Mutating an antibody Fv against a Stenotrophomonas CopG family protein

The target is a ribbon-helix-helix protein of the CopG family from Stenotrophomonas.

Target sequence: MPRLIKPPSPQHLPKVMLPEAMHQALQVQASTAGVTIAEAVRQVLTRAIAKPFSQSKPFEPGARVALAPVSAPADLVGKVKARAAREQVSVAEVVRRALNDFLNLNEGRE

Starting Fv, with VH and VL each numbered sequentially: VH: QVQLQQSGPRLVRPSQTLSLTCAISGDSITDFLVAWSWIRQSPSRGLEWLGRTFLLNPPRNDYAVSVKSRITVNPDTSRNQFTLQLNSVTPEDTALYYCARYAIVFISGKKELRSYWGQGTLVTVSS VL: QSALTQPASVSGSPGQSITISCTGTSSDVERLNYVNWYQQHPDKAPKVLLYEVNKRPSGVSSRFSGSKSGNTASLTISGLQAEDQADYHCSSPANPRTRVFGGGTKLTVL

In silico complex, binder last:
Amino acid sequence: MPRLIKPPSPQHLPKVMLPEAMHQALQVQASTAGVTIAEAVRQVLTRAIAKPFSQSKPFEPGARVALAPVSAPADLVGKVKARAAREQVSVAEVVRRALNDFLNLNEGRE
Amino acid sequence: QVQLQQSGPRLVRPSQTLSLTCAISGDSITDFLVAWSWIRQSPSRGLEWLGRTFLLNPPRNDYAVSVKSRITVNPDTSRNQFTLQLNSVTPEDTALYYCARYAIVFISGKKELRSYWGQGTLVTVSS
Amino acid sequence: QSALTQPASVSGSPGQSITISCTGTSSDVERLNYVNWYQQHPDKAPKVLLYEVNKRPSGVSSRFSGSKSGNTASLTISGLQAEDQADYHCSSPANPRTRVFGGGTKLTVL
Repeated sequence: MPRLIKPPSPQHLPKVMLPEAMHQALQVQASTAGVTIAEAVRQVLTRAIAKPFSQSKPFEPGARVALAPVSAPADLVGKVKARAAREQVSVAEVVRRALNDFLNLNEGRE
Repeated sequence: QVQLQQSGPRLVRPSQTLSLTCAISGDSITDFLVAWSWIRQSPSRGLEWLGRTFLLNPPRNDYAVSVKSRITVNPDTSRNQFTLQLNSVTPEDTALYYCARYAIVFISGKKELRSYWGQGTLVTVSS
Repeated sequence: QSALTQPASVSGSPGQSITISCTGTSSDVERLNYVNWYQQHPDKAPKVLLYEVNKRPSGVSSRFSGSKSGNTASLTISGLQAEDQADYHCSSPANPRTRVFGGGTKLTVL
């Protein structure tokens, strides 16, 4: 089939530091699904970016681990940045909130 | 609570396709890091893992080598269910079929394996 | 086919300890680090007893314990009770994407 439209280039998310427990949970879940951590993050963000987050406070300082570099489609990166701007938080905080909601780290209640 | 309810025929003729449905309540079939699985059990082979799907984009399906050429697991997010199709069945496919949800969850900072199983559907493959 | 071998049956009297083995091939040593154990009562679906060799989910009695040595994983039930009469299955990864079950063990409480 002929090439009709060139896809936009992927963009990198800014560096994200995660609480150690969140990073460990993400690593286990990604490994279980047979995907890279970067792919798991892309999948989480795609699903979460249009939904309210359960946590509105910034995550506490503490032991944190660097998230592996993540590149994503330009439109997804744009949505994440727009969300961060709208809520007046860092992109890293948007990513942490999305991961928290998806990983259900807030107790495993119910 | 998460519950899995199975449905499908109890009798299938040889060479036909076995089709089973697993409906989920108490959660949405949108959690892409959860394995949505099919397992079967027979007196001669015990428990046999058949396959699973992850709702990745694109979807990822993992199938046991023994059935890989005949099996398809299909999610249906609009109906909150997933299906098993097993083509070209023989009497050796007679078994009790289970669907299952397999996930790692975190409770108070500790990981825990959770699995939820359907009630089982006995399928007989016979002329 | 099953790559994991379990004894077909074991028996014990109330109060005793019993052990059920799950043996793979020599190539299974690392995969057995991820062995799960399931209990199955008649006419019911299996229930997880242990995962990753020796980890117990909430609600599982501490009478159930697990261990691994080489290519053999073991489930030990201490203080055997009548309610422990059931089928027991081990499971492990067959490769990174697939799983396999052992043949199953019927436990009879005398």

All structures and binding outcomes here are computed predictions, not measurements.

Carrying VH Asp31Ile, Leu56Gln and Arg60Ile, the first design is predicted to attach less firmly than the start. Neither antibody can be placed reliably on the target, so no contacts explain the effect of removing these charges from CDR-H1 and CDR-H2 and making VH 56 polar. The start remains the working design.

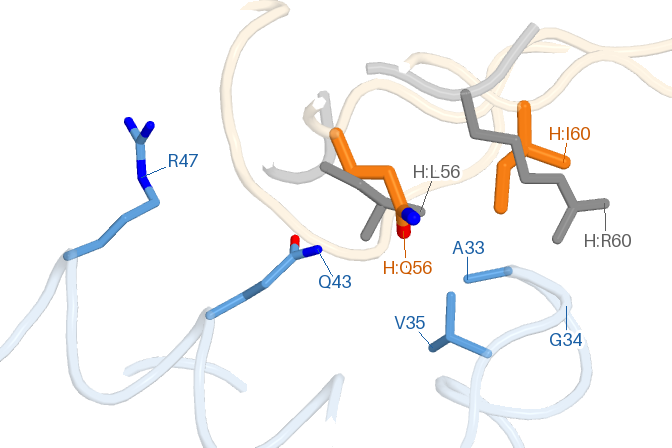
VH Leu56Gln and Arg60Ile, old side chains gray and new ones orange, with target Ala33, Gly34, Val35, Gln43 and Arg47 in blue. These views use one predicted model apiece and draw its polar contacts as dashes; the description keeps to bonds found in a majority of the models.

The design with VH Asp31Ile and Leu55His is expected to bind less avidly than the working design. It makes a CDR-H1 position hydrophobic and a CDR-H2 position more polar, but its docking is still too uncertain to interpret. Both mutations are dropped.

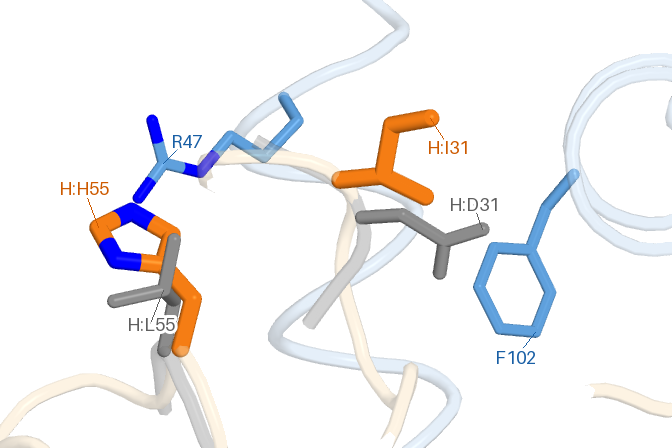
VH Asp31Ile and Leu55His with target Arg47 and Phe102.

For VH Thr30Leu, Asp31Tyr and Leu56Glu, the prediction is weakened binding. Added bulk in CDR-H1 and an acid in CDR-H2 again give no dependable binding mode, so the cause stays open and the start is kept.

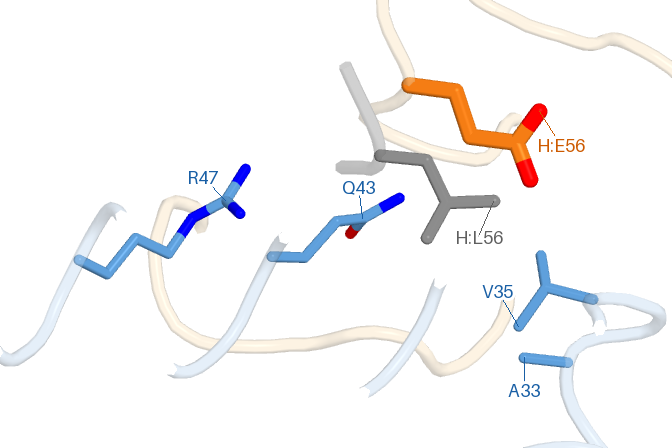
VH Leu56Glu with target Ala33, Val35, Gln43 and Arg47.

Following VH Asp31Arg and VL Pro96Lys, the antibody is predicted to bind far more strongly. It now has a defined position on the target: VH Arg31 rests against target Asn104, while VL Lys96 in CDR-L3 just grazes target Gly34. Both mutations make the binder more positive, which may suit the acidic end of the target chain, and losing proline may relax CDR-L3. Neither can be credited separately. This becomes the working design.

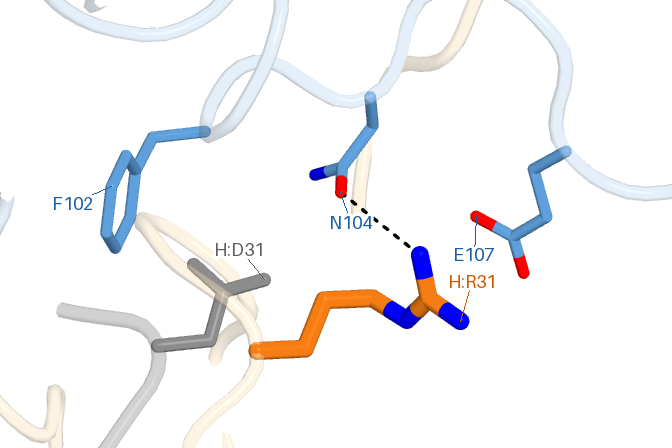
VH Asp31Arg with target Phe102, Asn104 and Glu107.

After VH Phe32Met and Phe106Tyr, the binder shows a loss in computed affinity. VH Phe32 sits among target Ala40, Gln43, Val44, Arg47, Phe102 and Leu103, a helical patch with plenty of nonpolar surface. The flexible methionine loses target Ala40 and Leu103, and the backbone hydrogen bond moves from target Asn104 to Phe102. In CDR-H3, VH Tyr106 trades target Gln24 and Ala25 for Ala21 and loses the backbone bond to target Asn106. New contacts from VH Arg31, Leu33 and Arg101 apparently do not compensate, and the pair is discarded.

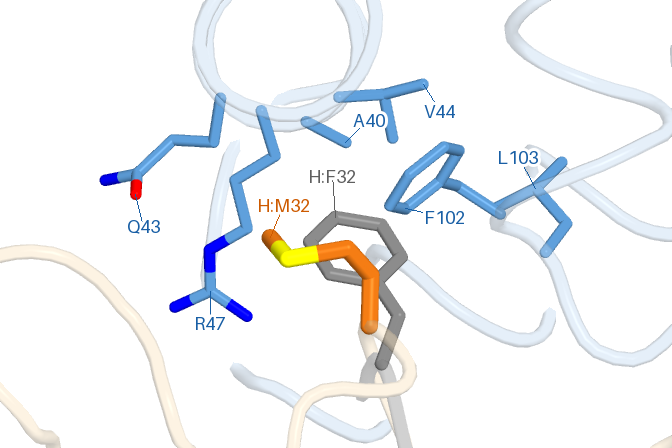
VH Phe32Met with target Ala40, Gln43, Val44, Arg47, Phe102 and Leu103.

Carrying VH Phe32Leu alone, the antibody is expected to attach far less firmly than the working design. It no longer settles into a reliable position. Leucine is hydrophobic but smaller than phenylalanine, so with its present neighbours it probably underfills the patch around target Val44 and Phe102. The working design is unchanged.

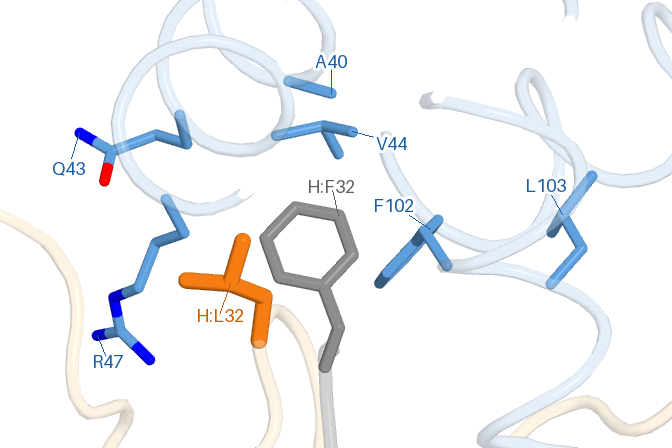
VH Phe32Leu with target Ala40, Gln43, Val44, Arg47, Phe102 and Leu103.

The design with only VH Phe106Tyr is predicted to bind far less avidly. Its backbone hydrogen bonds to target Asn104 and Asn106 survive, but where phenylalanine lies against target Gln24, Ala25 and Leu105, tyrosine keeps only Ala25. The hydroxyl may be hard to accommodate there, displacing the ring. The penalty is larger than when VH Phe32Met accompanies it, so these effects do not simply add. VH Phe106 stays.

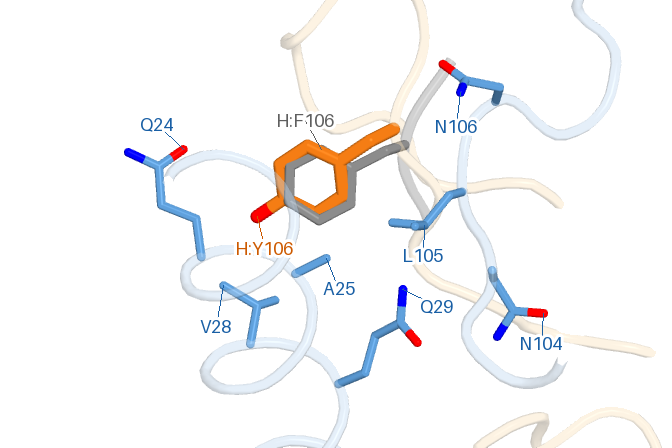
VH Phe106Tyr with target Gln24, Ala25, Asn104, Leu105 and Asn106.

For VH Arg101Glu together with Phe106Tyr, the prediction is greatly weakened binding. VH Arg101 in CDR-H3 forms a salt bridge with target Glu107, and a glutamate would plausibly be repelled instead. The variant has no trustworthy docking to confirm this, and the tyrosine is very costly by itself, so the share due to charge reversal is unknown. Neither is kept.

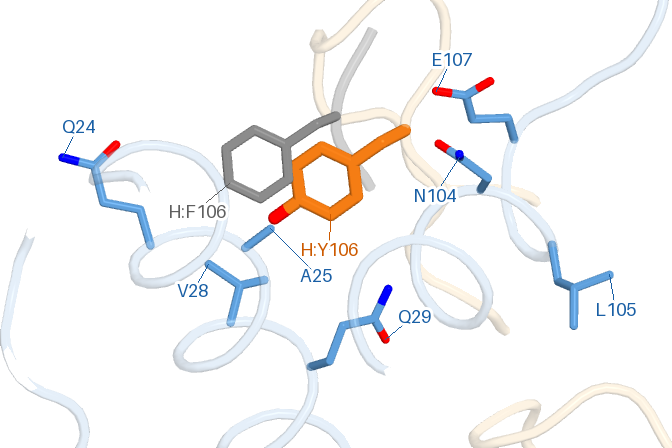
VH Phe106Tyr with target Gln24, Ala25, Asn104, Leu105 and Glu107.

Following VH Arg60Leu and Val105Asn, the antibody is computed to bind far more weakly. In the working design, VH Arg60 hydrogen bonds to the backbone of target Ala33 and Gly34 at a helix end, which a leucine side chain cannot do. VH Val105 leans on target Asn104 and Glu107, and asparagine makes that surface polar. Either change could explain why the placement becomes uncertain, and both are dropped.

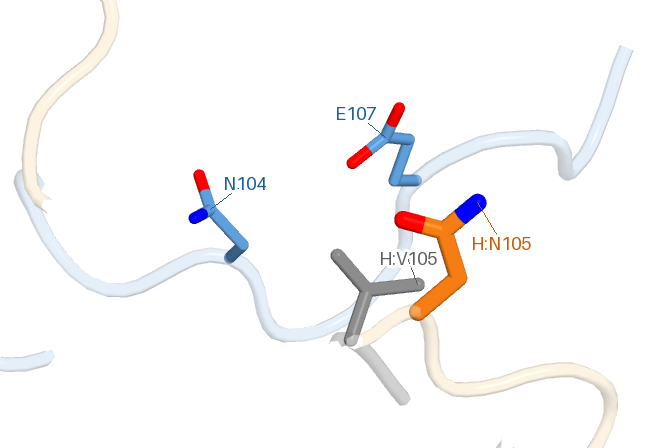
VH Val105Asn, overlaid on the working design's pose, with target Asn104 and Glu107.

After VH Leu33Met, VH Phe106Met and VL Lys96Arg, predicted affinity falls. VH Met33 keeps target Gln29 and adds Ala40, although VH Phe32 loses that same alanine. VL Arg96 only brushes target Gly34, Val35 and Thr36. VH Met106 holds on to target Ala25 but gives up Gln24, Leu105 and the backbone bonds to Asn104 and Asn106. That looks like the main cost, though this design does not isolate it. The working design stands.

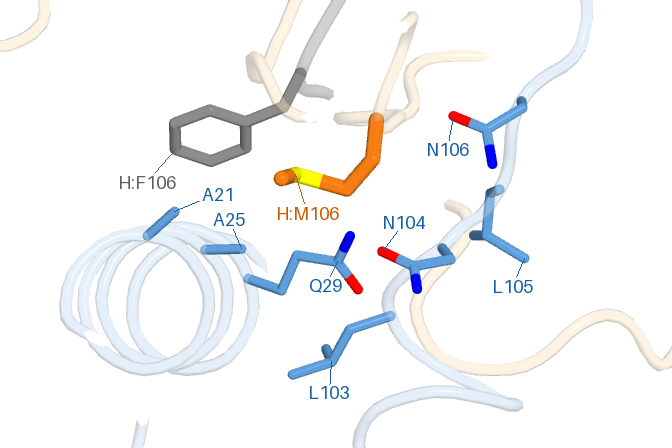
VH Phe106Met with target Ala21, Ala25, Asn104, Leu105 and Asn106.

Carrying VH Phe54Tyr, Tyr102Phe and Lys111Glu, the binder is expected to attach far less firmly. Beforehand, VH Phe54 rests on target Ala33, VH Tyr102 has no consistent target contact, and VH Lys111 skims target Val28. A new hydroxyl or acid beside those nonpolar residues could be unfavorable, but the variant cannot be docked with confidence, so that is conjecture. None is carried forward.

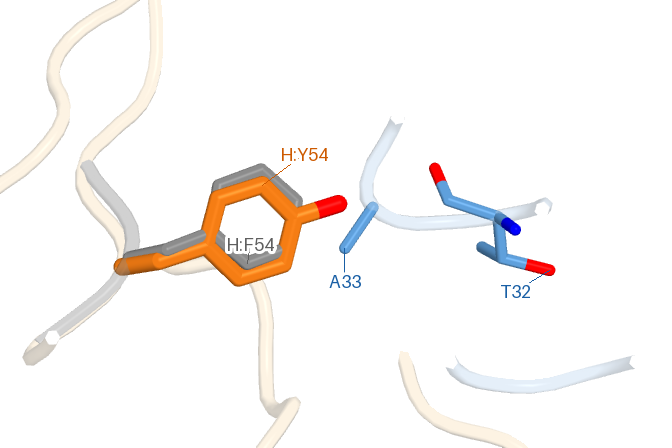
VH Phe54Tyr, overlaid on the working design's pose, with target Thr32 and Ala33.

The design with VH Thr30Asp is predicted to bind more avidly than the working design. Neither residue at this CDR-H1 position touches the target consistently, so direct contacts do not explain the gain. The antibody does shift: VH Arg31 reaches target Leu105, and VH Leu33 gains contact with target Phe102 and a backbone hydrogen bond to target Gln29. Meanwhile VH Leu55 and Asn57 lose backbone bonds to target Arg47 and Gln43, and VH Val105 leaves target Asn104. The benefit is presumably indirect, and this is the new working design.

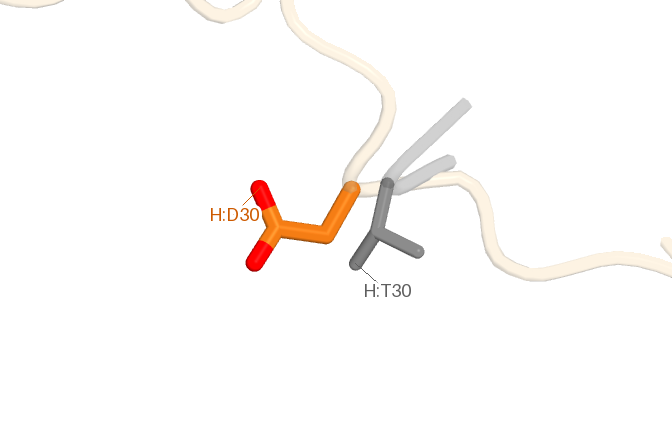
VH Thr30Asp, with no target residue near enough to draw.

For VH Ile104Val, Ile107Asn and Lys111Trp, all in CDR-H3, the prediction is much weaker binding. Shortening VH 104 preserves its interactions with target Gln29 but loses Ala25 and Val28 on the same helix. VH Ile107 lies against target Glu107, whereas asparagine hardly reaches Gly108. VH Trp111 adds target Val28 to the Gln24 and Ala25 that lysine contacts, and the shifted complex gains a salt bridge from VH Asp30 to target Arg47. The lost isoleucine packing, along with lost contacts to target Leu105, may outweigh these gains. The mutations are discarded.

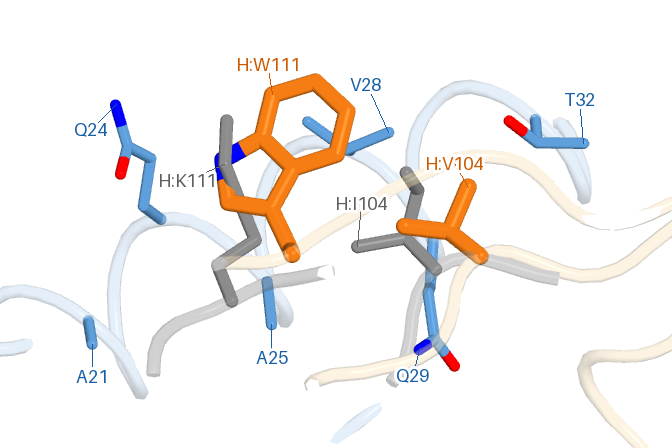
VH Ile104Val and Lys111Trp with target Gln24, Ala25, Val28 and Gln29.

Following VH Phe32Tyr and Arg52Phe, the antibody is modelled as binding far more weakly. VH Tyr32 retains target Ala40, Gln43 and Val44 but loses Arg47 and Phe102, perhaps because its hydroxyl fits the patch poorly. In CDR-H2, VH Arg52 hydrogen bonds to the backbone of target Thr32, while phenylalanine finds no lasting partner. As the complex shifts, VH Leu33 also leaves target Phe102. Either mutation could be responsible, and neither is kept.

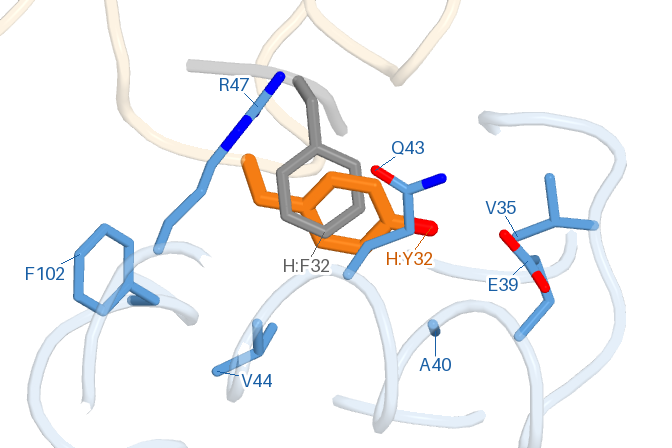
VH Phe32Tyr with target Ala40, Gln43, Val44, Arg47 and Phe102.

After VH Phe32Leu, Leu33Phe and Lys111Pro, the binder shows a gain in predicted affinity over the working design. VH Leu32 keeps target Gln43, Val44, Arg47 and Phe102, losing Ala40. Next door, VH Phe33 picks up target Ala40 and Gln43 and still touches Gln29 and Phe102, though it gives up Val35 and the backbone bond to Gln29. The new ring may fill space that the smaller VH Leu32 leaves, which would explain why a mutation so damaging alone is tolerated here.

VH Pro111 meets target Ala25 and Val28, where lysine meets Gln24 and Ala25. The antibody also shifts, giving VH Asp30 a salt bridge and a backbone hydrogen bond to target Arg47, while VH Arg52 lets go of target Thr32. No single mutation can take the credit, and all three are kept.

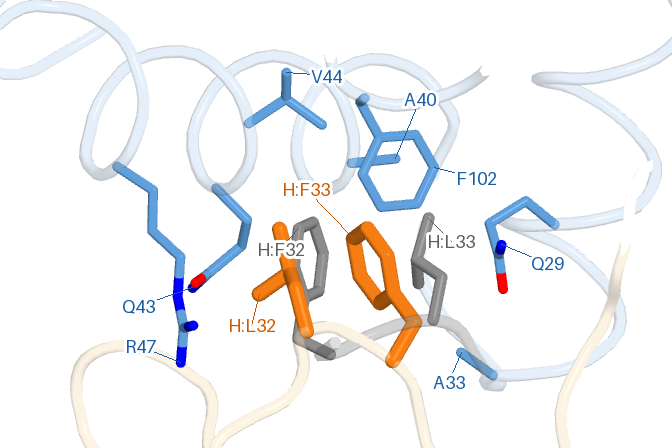
VH Leu33Phe and Phe32Leu with target Gln29, Ala40, Gln43, Val44, Arg47 and Phe102.

This last design is the best overall, with a confidently modelled interface and far better predicted binding than the start. It carries VH Thr30Asp, Asp31Arg, Phe32Leu, Leu33Phe and Lys111Pro, plus VL Pro96Lys.

Final sequence: VH: QVQLQQSGPRLVRPSQTLSLTCAISGDSIDRLFVAWSWIRQSPSRGLEWLGRTFLLNPPRNDYAVSVKSRITVNPDTSRNQFTLQLNSVTPEDTALYYCARYAIVFISGKPELRSYWGQGTLVTVSS VL: QSALTQPASVSGSPGQSITISCTGTSSDVERLNYVNWYQQHPDKAPKVLLYEVNKRPSGVSSRFSGSKSGNTASLTISGLQAEDQADYHCSSPANKRTRVFGGGTKLTVL

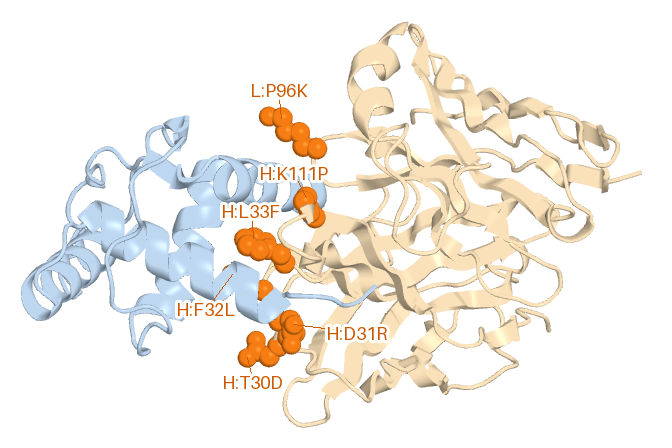
The final complex, with the target pale blue, the binder pale orange and side chains that differ from the start as orange spheres.

For this target, the predictions favor hydrophobic packing from two VH loops. In CDR-H1, VH 32 and 33 cover the surface around target Ala40, Val44 and Phe102, and do best with phenylalanine at one position and leucine at the other. In CDR-H3, they favor isoleucine at VH 104 against the helix bearing target Val28, phenylalanine at VH 106 against target Ala25 with its backbone bonded to the target's tail, and isoleucine at VH 107 along that tail.

Around this core, the favored design has an acid at VH 30 facing target Arg47, and arginines at VH 31 and 60 that hydrogen bond to target backbone. VH Pro111 and VL Lys96 are supported only in combination with other mutations. The predictions argue most directly against tyrosine at VH 106 and against shrinking VH 32 without a ring beside it. With less certainty, since other mutations come along, they also disfavor methionine at VH 32 or 106, tyrosine at VH 32, trimming VH 104, and an acid at VH 101 near target Glu107.